# A minibinder for an AsnC family transcriptional regulator from Burkholderiaceae

The starting design is a 67-residue minibinder whose first helix lies along a helix and a neighboring strand of the target, an AsnC family transcriptional regulator from Burkholderiaceae. Nothing here has been made or assayed; structures and binding effects alike are computed.

Target sequence: MNLDQFDRKILSLLQADASMPMSAVGDEVGLSQSQVWRRVEKLESGGVIVRRVAILDRMKLGLTVQMFTQVKLNKHSERAGEKFKAAVEQYPEVVEIHTILGNVDFLLRIVTVDLNAYSKLLADRLSSLPMVQEVHTLISLSSEPGRRGLPVFLPG

Starting binder: HSSFSKKRRKKLRLSIFEGIYEALYQLFKILEKNPDDGDSKERLKKIRKDLENLKKWIEEAKKELSQ

Near the start of binder helix 1, Arg9 and Arg13 hydrogen-bond to the backbone of the target's Asp124 and Ala123, respectively, and Arg13 forms a salt bridge with Asp124. The binder's Leu12, Ile16, Phe17 and Ile20 pack along the target's helix and strand, while its Ala23, Leu24 and Leu27 reach the target loop bearing Ile139 and Leu141. From helix 2, Asp50 and Leu54 touch the target's Leu115, and Trp57 touches its Asn116 and Ser119.

All mutations are in the binder. Each design is built on and compared with the template, meaning the best design so far.

## F17K

F17K is predicted to weaken binding. Phe17, in helix 1, rests on the target's Ser119 and Ala123. Lysine hydrogen-bonds to Ser119 but gives up that packing, and the binder also loses the Arg13 salt bridge and the contacts of Leu54 with Leu115 and Trp57 with Asn116. A flexible, charged chain seems a poor substitute for a ring over these small target residues. The starting design remains the template.

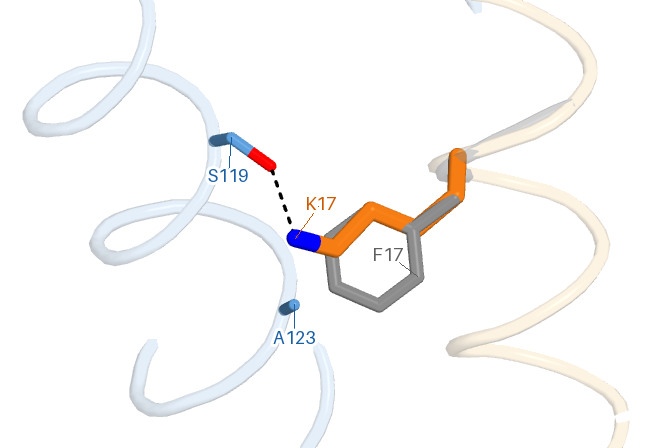
F17K beside the target's Ser119 and Ala123, with the old side chain in gray, the new one in orange and target residues in blue. Each close-up shows one of several predicted models, with close polar atoms joined by dashes; a bond that most other predictions lack is treated as absent in the text.

## I16F, F17I, I20M and A23V

Together, I16F, F17I, I20M and A23V greatly weaken predicted binding to the target. In the template, Ile16 sits against the target's Leu122, Ala123 and Val135, and Ile20 against its Leu115, Tyr118, Ser119 and Thr137. The variant has no reliable bound arrangement. All four replacements are hydrophobic, which suggests that shape matters along this face, though no single mutation can be blamed.

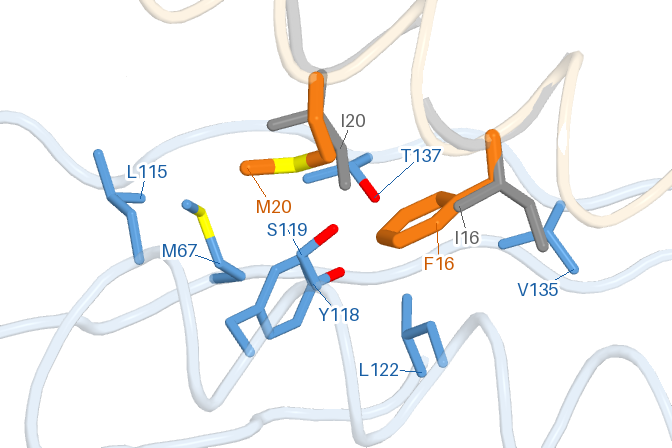
I16F and I20M among the target's Met67, Leu115, Tyr118, Ser119, Leu122, Val135 and Thr137.

## R9Y, L12V, R13L and I20V

With R9Y, L12V, R13L and I20V present, the binder's hold is expected to loosen sharply. These helix 1 mutations remove both arginines that bond to the target backbone and shorten two packing side chains. The binder can no longer be placed with confidence, so the polar and hydrophobic losses cannot be separated.

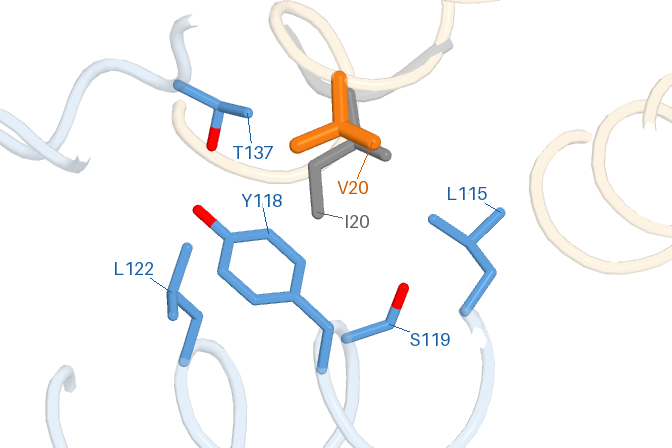
I20V, overlaid on the template's pose, near the target's Leu115, Tyr118, Ser119, Leu122 and Thr137.

## L12N

The L12N variant is predicted to bind far less tightly than the template. Leu12 lies between the target's helix and strand, touching Ser127, Val132 and Glu134, and this one substitution leaves the binding position uncertain. Asparagine is close to leucine in size, so the likely problem is a polar amide where the site needs nonpolar surface.

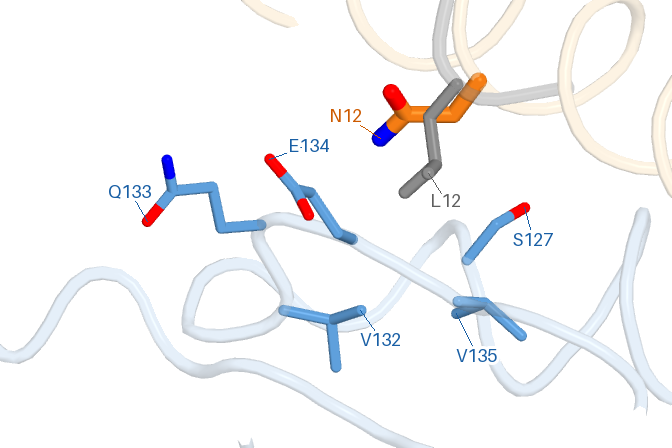
L12N with the target's Ser127, Val132, Gln133, Glu134 and Val135.

## R9T, F17H, I20Y and W57N

R9T, F17H, I20Y and W57N are predicted to weaken binding severely. Threonine lacks the reach of Arg9, histidine and tyrosine put polar rings into the packing face, and asparagine removes the broad surface that Trp57 lays on the target's Asn116 and Ser119. Any of these could contribute, and no trustworthy complex emerges to tell them apart.

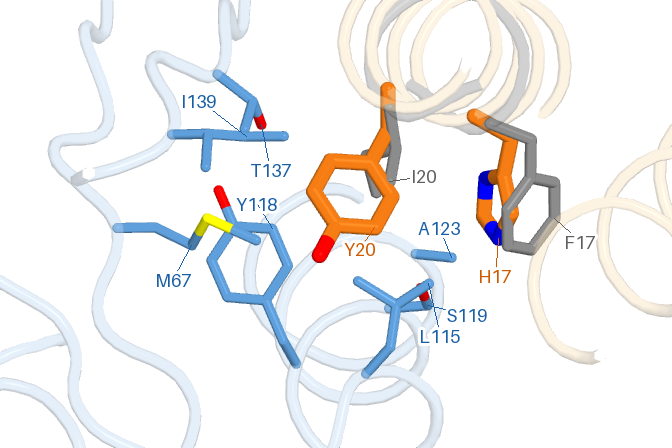
I20Y and F17H, overlaid on the template's pose, with the target's Met67, Leu115, Tyr118, Ser119, Ala123, Thr137 and Ile139.

## S5E

S5E, near the binder's N-terminus, strengthens predicted binding to the target. Ser5 has no consistent target contact, whereas Glu5 packs against Pro130 in the loop after the target's helix. The binder's Arg8 also joins in, touching Pro130 and hydrogen-bonding to the backbone of Ser127. The longer side chain appears to extend the interface, and its negative charge may help position Arg8, about one turn away. This design becomes the template.

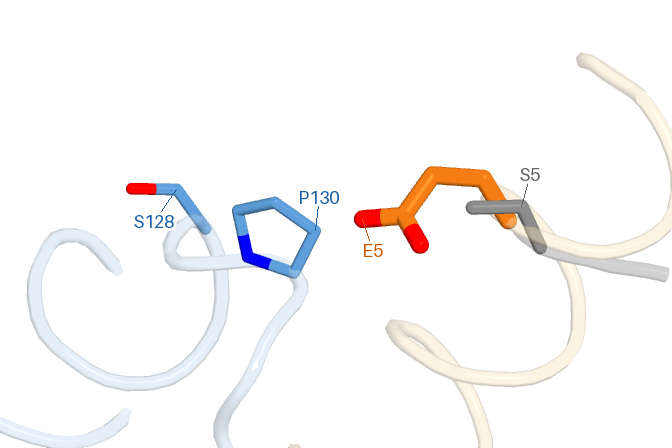
S5E near the target's Ser128 and Pro130.

## I20S

Once I20S is introduced, the modelled hold on the target loosens greatly. Ile20 nestles among the target's Leu115, Tyr118, Ser119 and Thr137, but serine only grazes Tyr118 and Thr137. A new contact between the binder's Leu12 and the target's Val135 does not compensate. The small polar side chain probably leaves a gap in the middle of the interface.

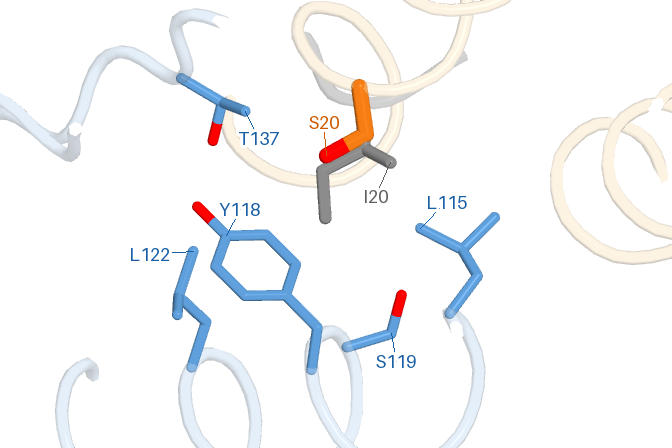
I20S among the target's Leu115, Tyr118, Ser119, Leu122 and Thr137.

## E5D, F17M, A23K and D50E

The variant carrying E5D, F17M, A23K and D50E is expected to bind much less tightly than the template. The shorter Asp5 loses the target's Pro130, and Met17 touches Ser119 instead of Ala123. Lys23 adds a hydrogen bond to the backbone of the target's Thr137, while Glu50 stays on Leu115.

The binder shifts: Arg13 gains contacts with the target's Asn116 and Ser119, and Arg8 loses Pro130 and its bonds to the backbone of Ser127 and Val132. The new contacts apparently do not repay those losses, but which mutation drives the movement is unresolved.

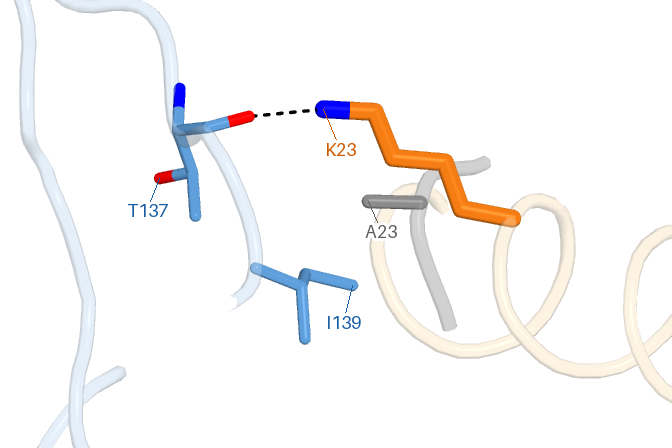
A23K beside the target's Thr137 and Ile139.

## R8K, R9W, I20W and W57S

R8K, R9W, I20W and W57S are predicted to weaken binding greatly. In this template, Arg8 bonds to two target backbone sites, and Arg9 bonds to Ser127 as well as the Asp124 backbone. Lysine and tryptophan cannot reproduce arginine's spread of hydrogen-bond donors, Trp20 may crowd its site, and Ser57 offers little to pack with. These remain possibilities, since no dependable docking is found.

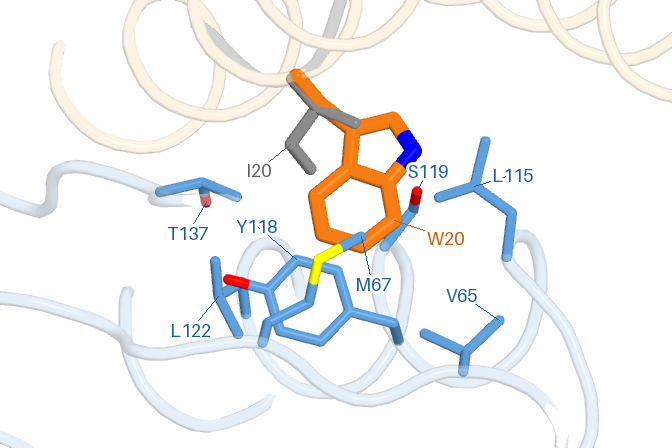
I20W, overlaid on the template's pose, with the target's Val65, Met67, Leu115, Tyr118, Ser119, Leu122 and Thr137.

## A23L

A23L, farther along helix 1, weakens predicted binding to the target. Ala23 touches the target's Ile139, whereas leucine leans on Thr137. The binder's Leu24 gains Leu115, but its Leu27 loses Ile139. The extra bulk seems to disturb the fit against this target loop.

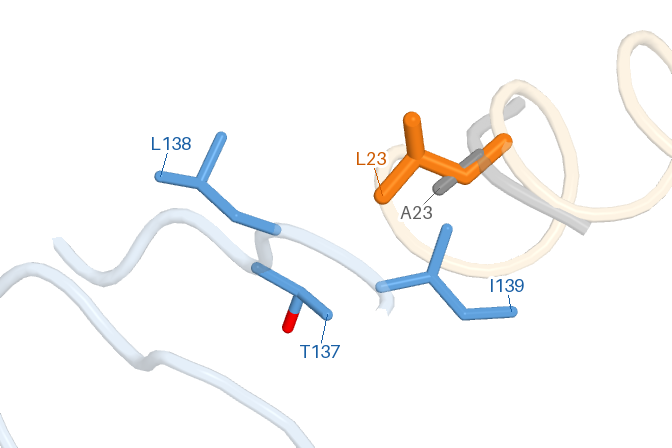
A23L next to the target's Thr137, Leu138 and Ile139.

## K11R

With K11R in place, the binder's hold is expected to stay about the same. Neither side chain at this helix 1 position makes lasting contact with the target, and the charge is conserved. The template keeps Lys11.

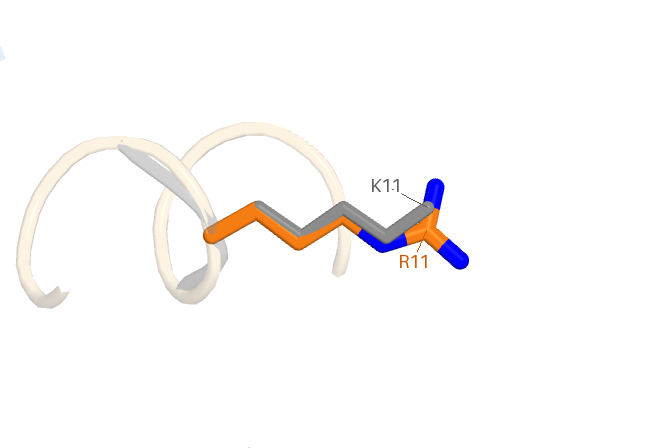
K11R, with no target residue close enough to be drawn.

## F17R, I20A, A23D and L27K

The F17R, I20A, A23D and L27K variant is predicted to bind far less tightly than the template. Arg17 trades packing on the target's Ala123 for a hydrogen bond to Ser119, and Asp23 and Lys27 both bond to the backbone of its Ile139. Ala20 retains only Thr137, while Arg8 loses Pro130 and Arg13 loses its bond to the Ala123 backbone.

The new polar contacts seem not to make up for the lost packing. The thinning at position 20 resembles I20S, although its share of this result is not isolated.

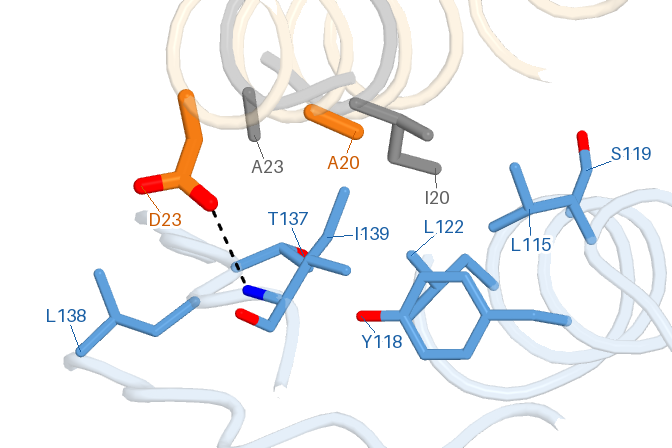
I20A and A23D with the target's Leu115, Tyr118, Ser119, Leu122, Thr137, Leu138 and Ile139.

## R9Y, I20M, D50W and W57S

R9Y, I20M, D50W and W57S are expected to weaken binding sharply. They replace an arginine that bonds to the target, swap the branched Ile20 for a flexible chain, and rearrange the bulk that helix 2 presents to the target's Leu115, Asn116 and Ser119. The binder's placement is too uncertain for contacts to explain the loss.

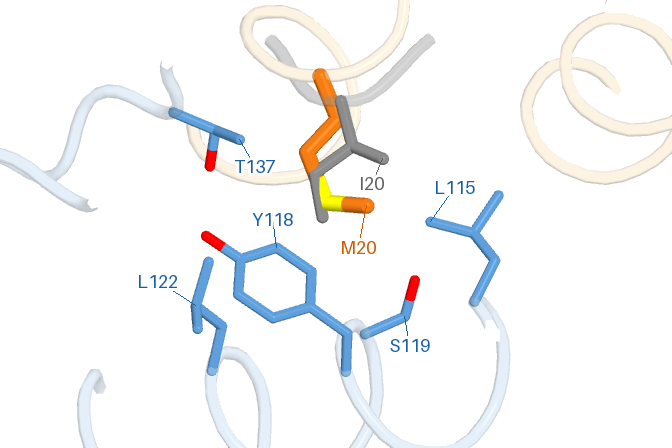
I20M among the target's Leu115, Tyr118, Ser119, Leu122 and Thr137.

## R9N

R9N in helix 1 weakens predicted binding to the target. Arg9 bonds to the target's Ser127 and Asp124 backbone and packs against Ser127 and Ser128, whereas asparagine only brushes the two serines. The binder's Arg8 also loses Pro130, and its Leu12 loses Glu134. Asparagine can donate hydrogen bonds, but it is probably too short to make these ones.

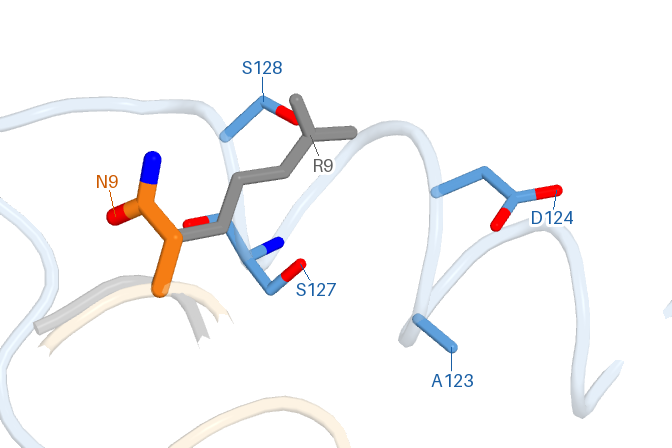
R9N near the target's Ala123, Asp124, Ser127 and Ser128.

## K41R

When K41R is present, the modelled hold is essentially unchanged. This helix 2 position has no regular contact with the target as either lysine or arginine, so little effect is unsurprising. The template keeps Lys41.

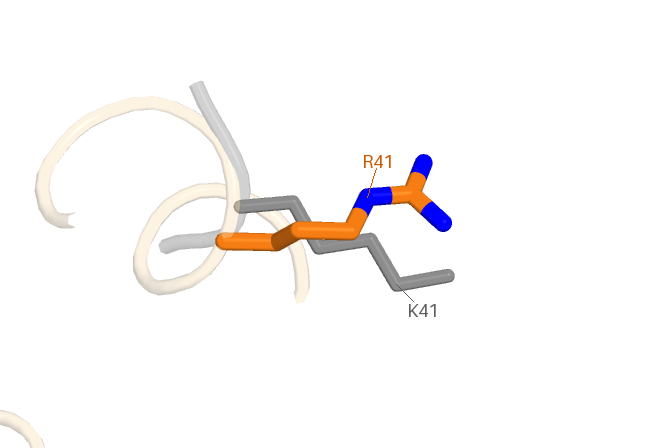
K41R, with no target residue near enough to appear.

## E5N, R13M, I16K and D50Q

The variant with E5N, R13M, I16K and D50Q is predicted to bind much less tightly than the template, and no convincing bound structure results. Methionine cannot form Arg13's salt bridge with the target's Asp124, and Lys16 brings a charge to the nonpolar patch of Leu122, Ala123 and Val135. Both are plausible causes, but the changes facing the target's Pro130 and Leu115 may also matter.

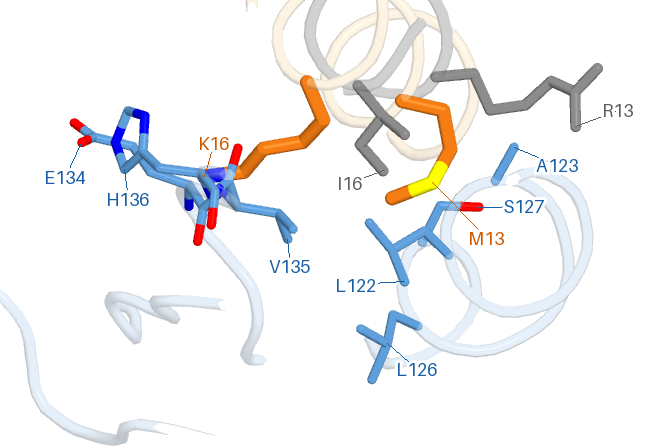
I16K and R13M, overlaid on the template's pose, with the target's Leu122, Ala123, Leu126, Ser127, Glu134, Val135 and His136.

## K10R, F17Y, D36E and K46Q

K10R, F17Y, D36E and K46Q are predicted to improve binding. Positions 10 in helix 1, 36 in the binder's loop and 46 in helix 2 make no persistent target contact before or after. Phe17 touches only the target's Ala123 in the template, while Tyr17 covers both Ala123 and Ser119. That wider coverage may explain the gain, but F17Y is not tried alone, and the others could act through the binder's fold or charge. All four are carried forward.

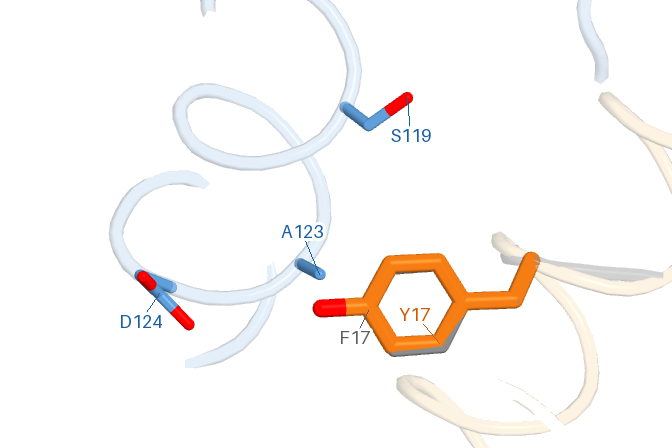
F17Y beside the target's Ser119, Ala123 and Asp124.

## The resulting design

The best design overall combines S5E with K10R, F17Y, D36E and K46Q. It is predicted to bind more tightly than the starting design, with a confidently modelled interface.

Final binder: HSSFEKKRRRKLRLSIYEGIYEALYQLFKILEKNPEDGDSKERLKQIRKDLENLKKWIEEAKKELSQ

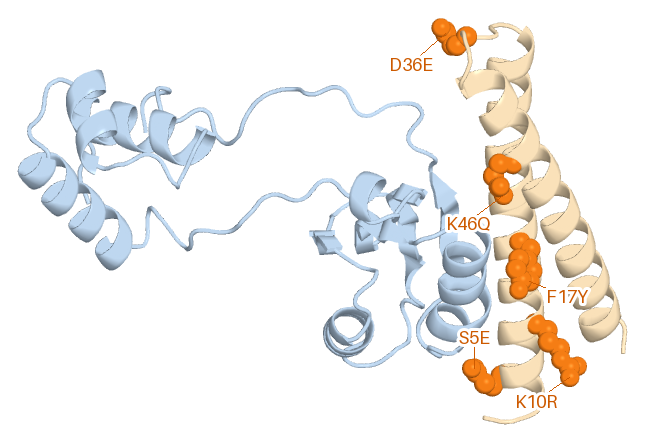
The whole final complex, with the target in pale blue, the binder in pale orange and side chains that differ from the start as orange spheres.

## What this target wants from a binder

The predictions favor a helix that lays a closely fitted hydrophobic face between the target's helix and strand. Leu12 against the target's Val132 and Ile20 against its Leu115 and Tyr118 have the clearest support, since a single polar replacement at either is very costly. Ile16 lies between them on the target's Leu122 and Val135, though it is only varied alongside other positions. Binder position 17 appears to suit phenylalanine or tyrosine over the target's Ser119 and Ala123, and position 23 prefers alanine to leucine beside Ile139.

Around the end of the target's helix, the predictions favor long side chains: Glu5 reaching Pro130, Arg8 and Arg9 bonding to the target backbone, and Arg13 pairing with Asp124. Of the arginines, only Arg9 is probed alone. Helix 2 supplies Asp50, Leu54 and Trp57 against the target's Leu115, Asn116 and Ser119, with their individual value unresolved.

The changes to avoid are small or polar residues at positions 12 and 20, a shorter side chain at 9, extra bulk at 23, and trading established packing for new hydrogen bonds. Lysine-to-arginine swaps at the noncontacting positions 11 and 41 make little predicted difference.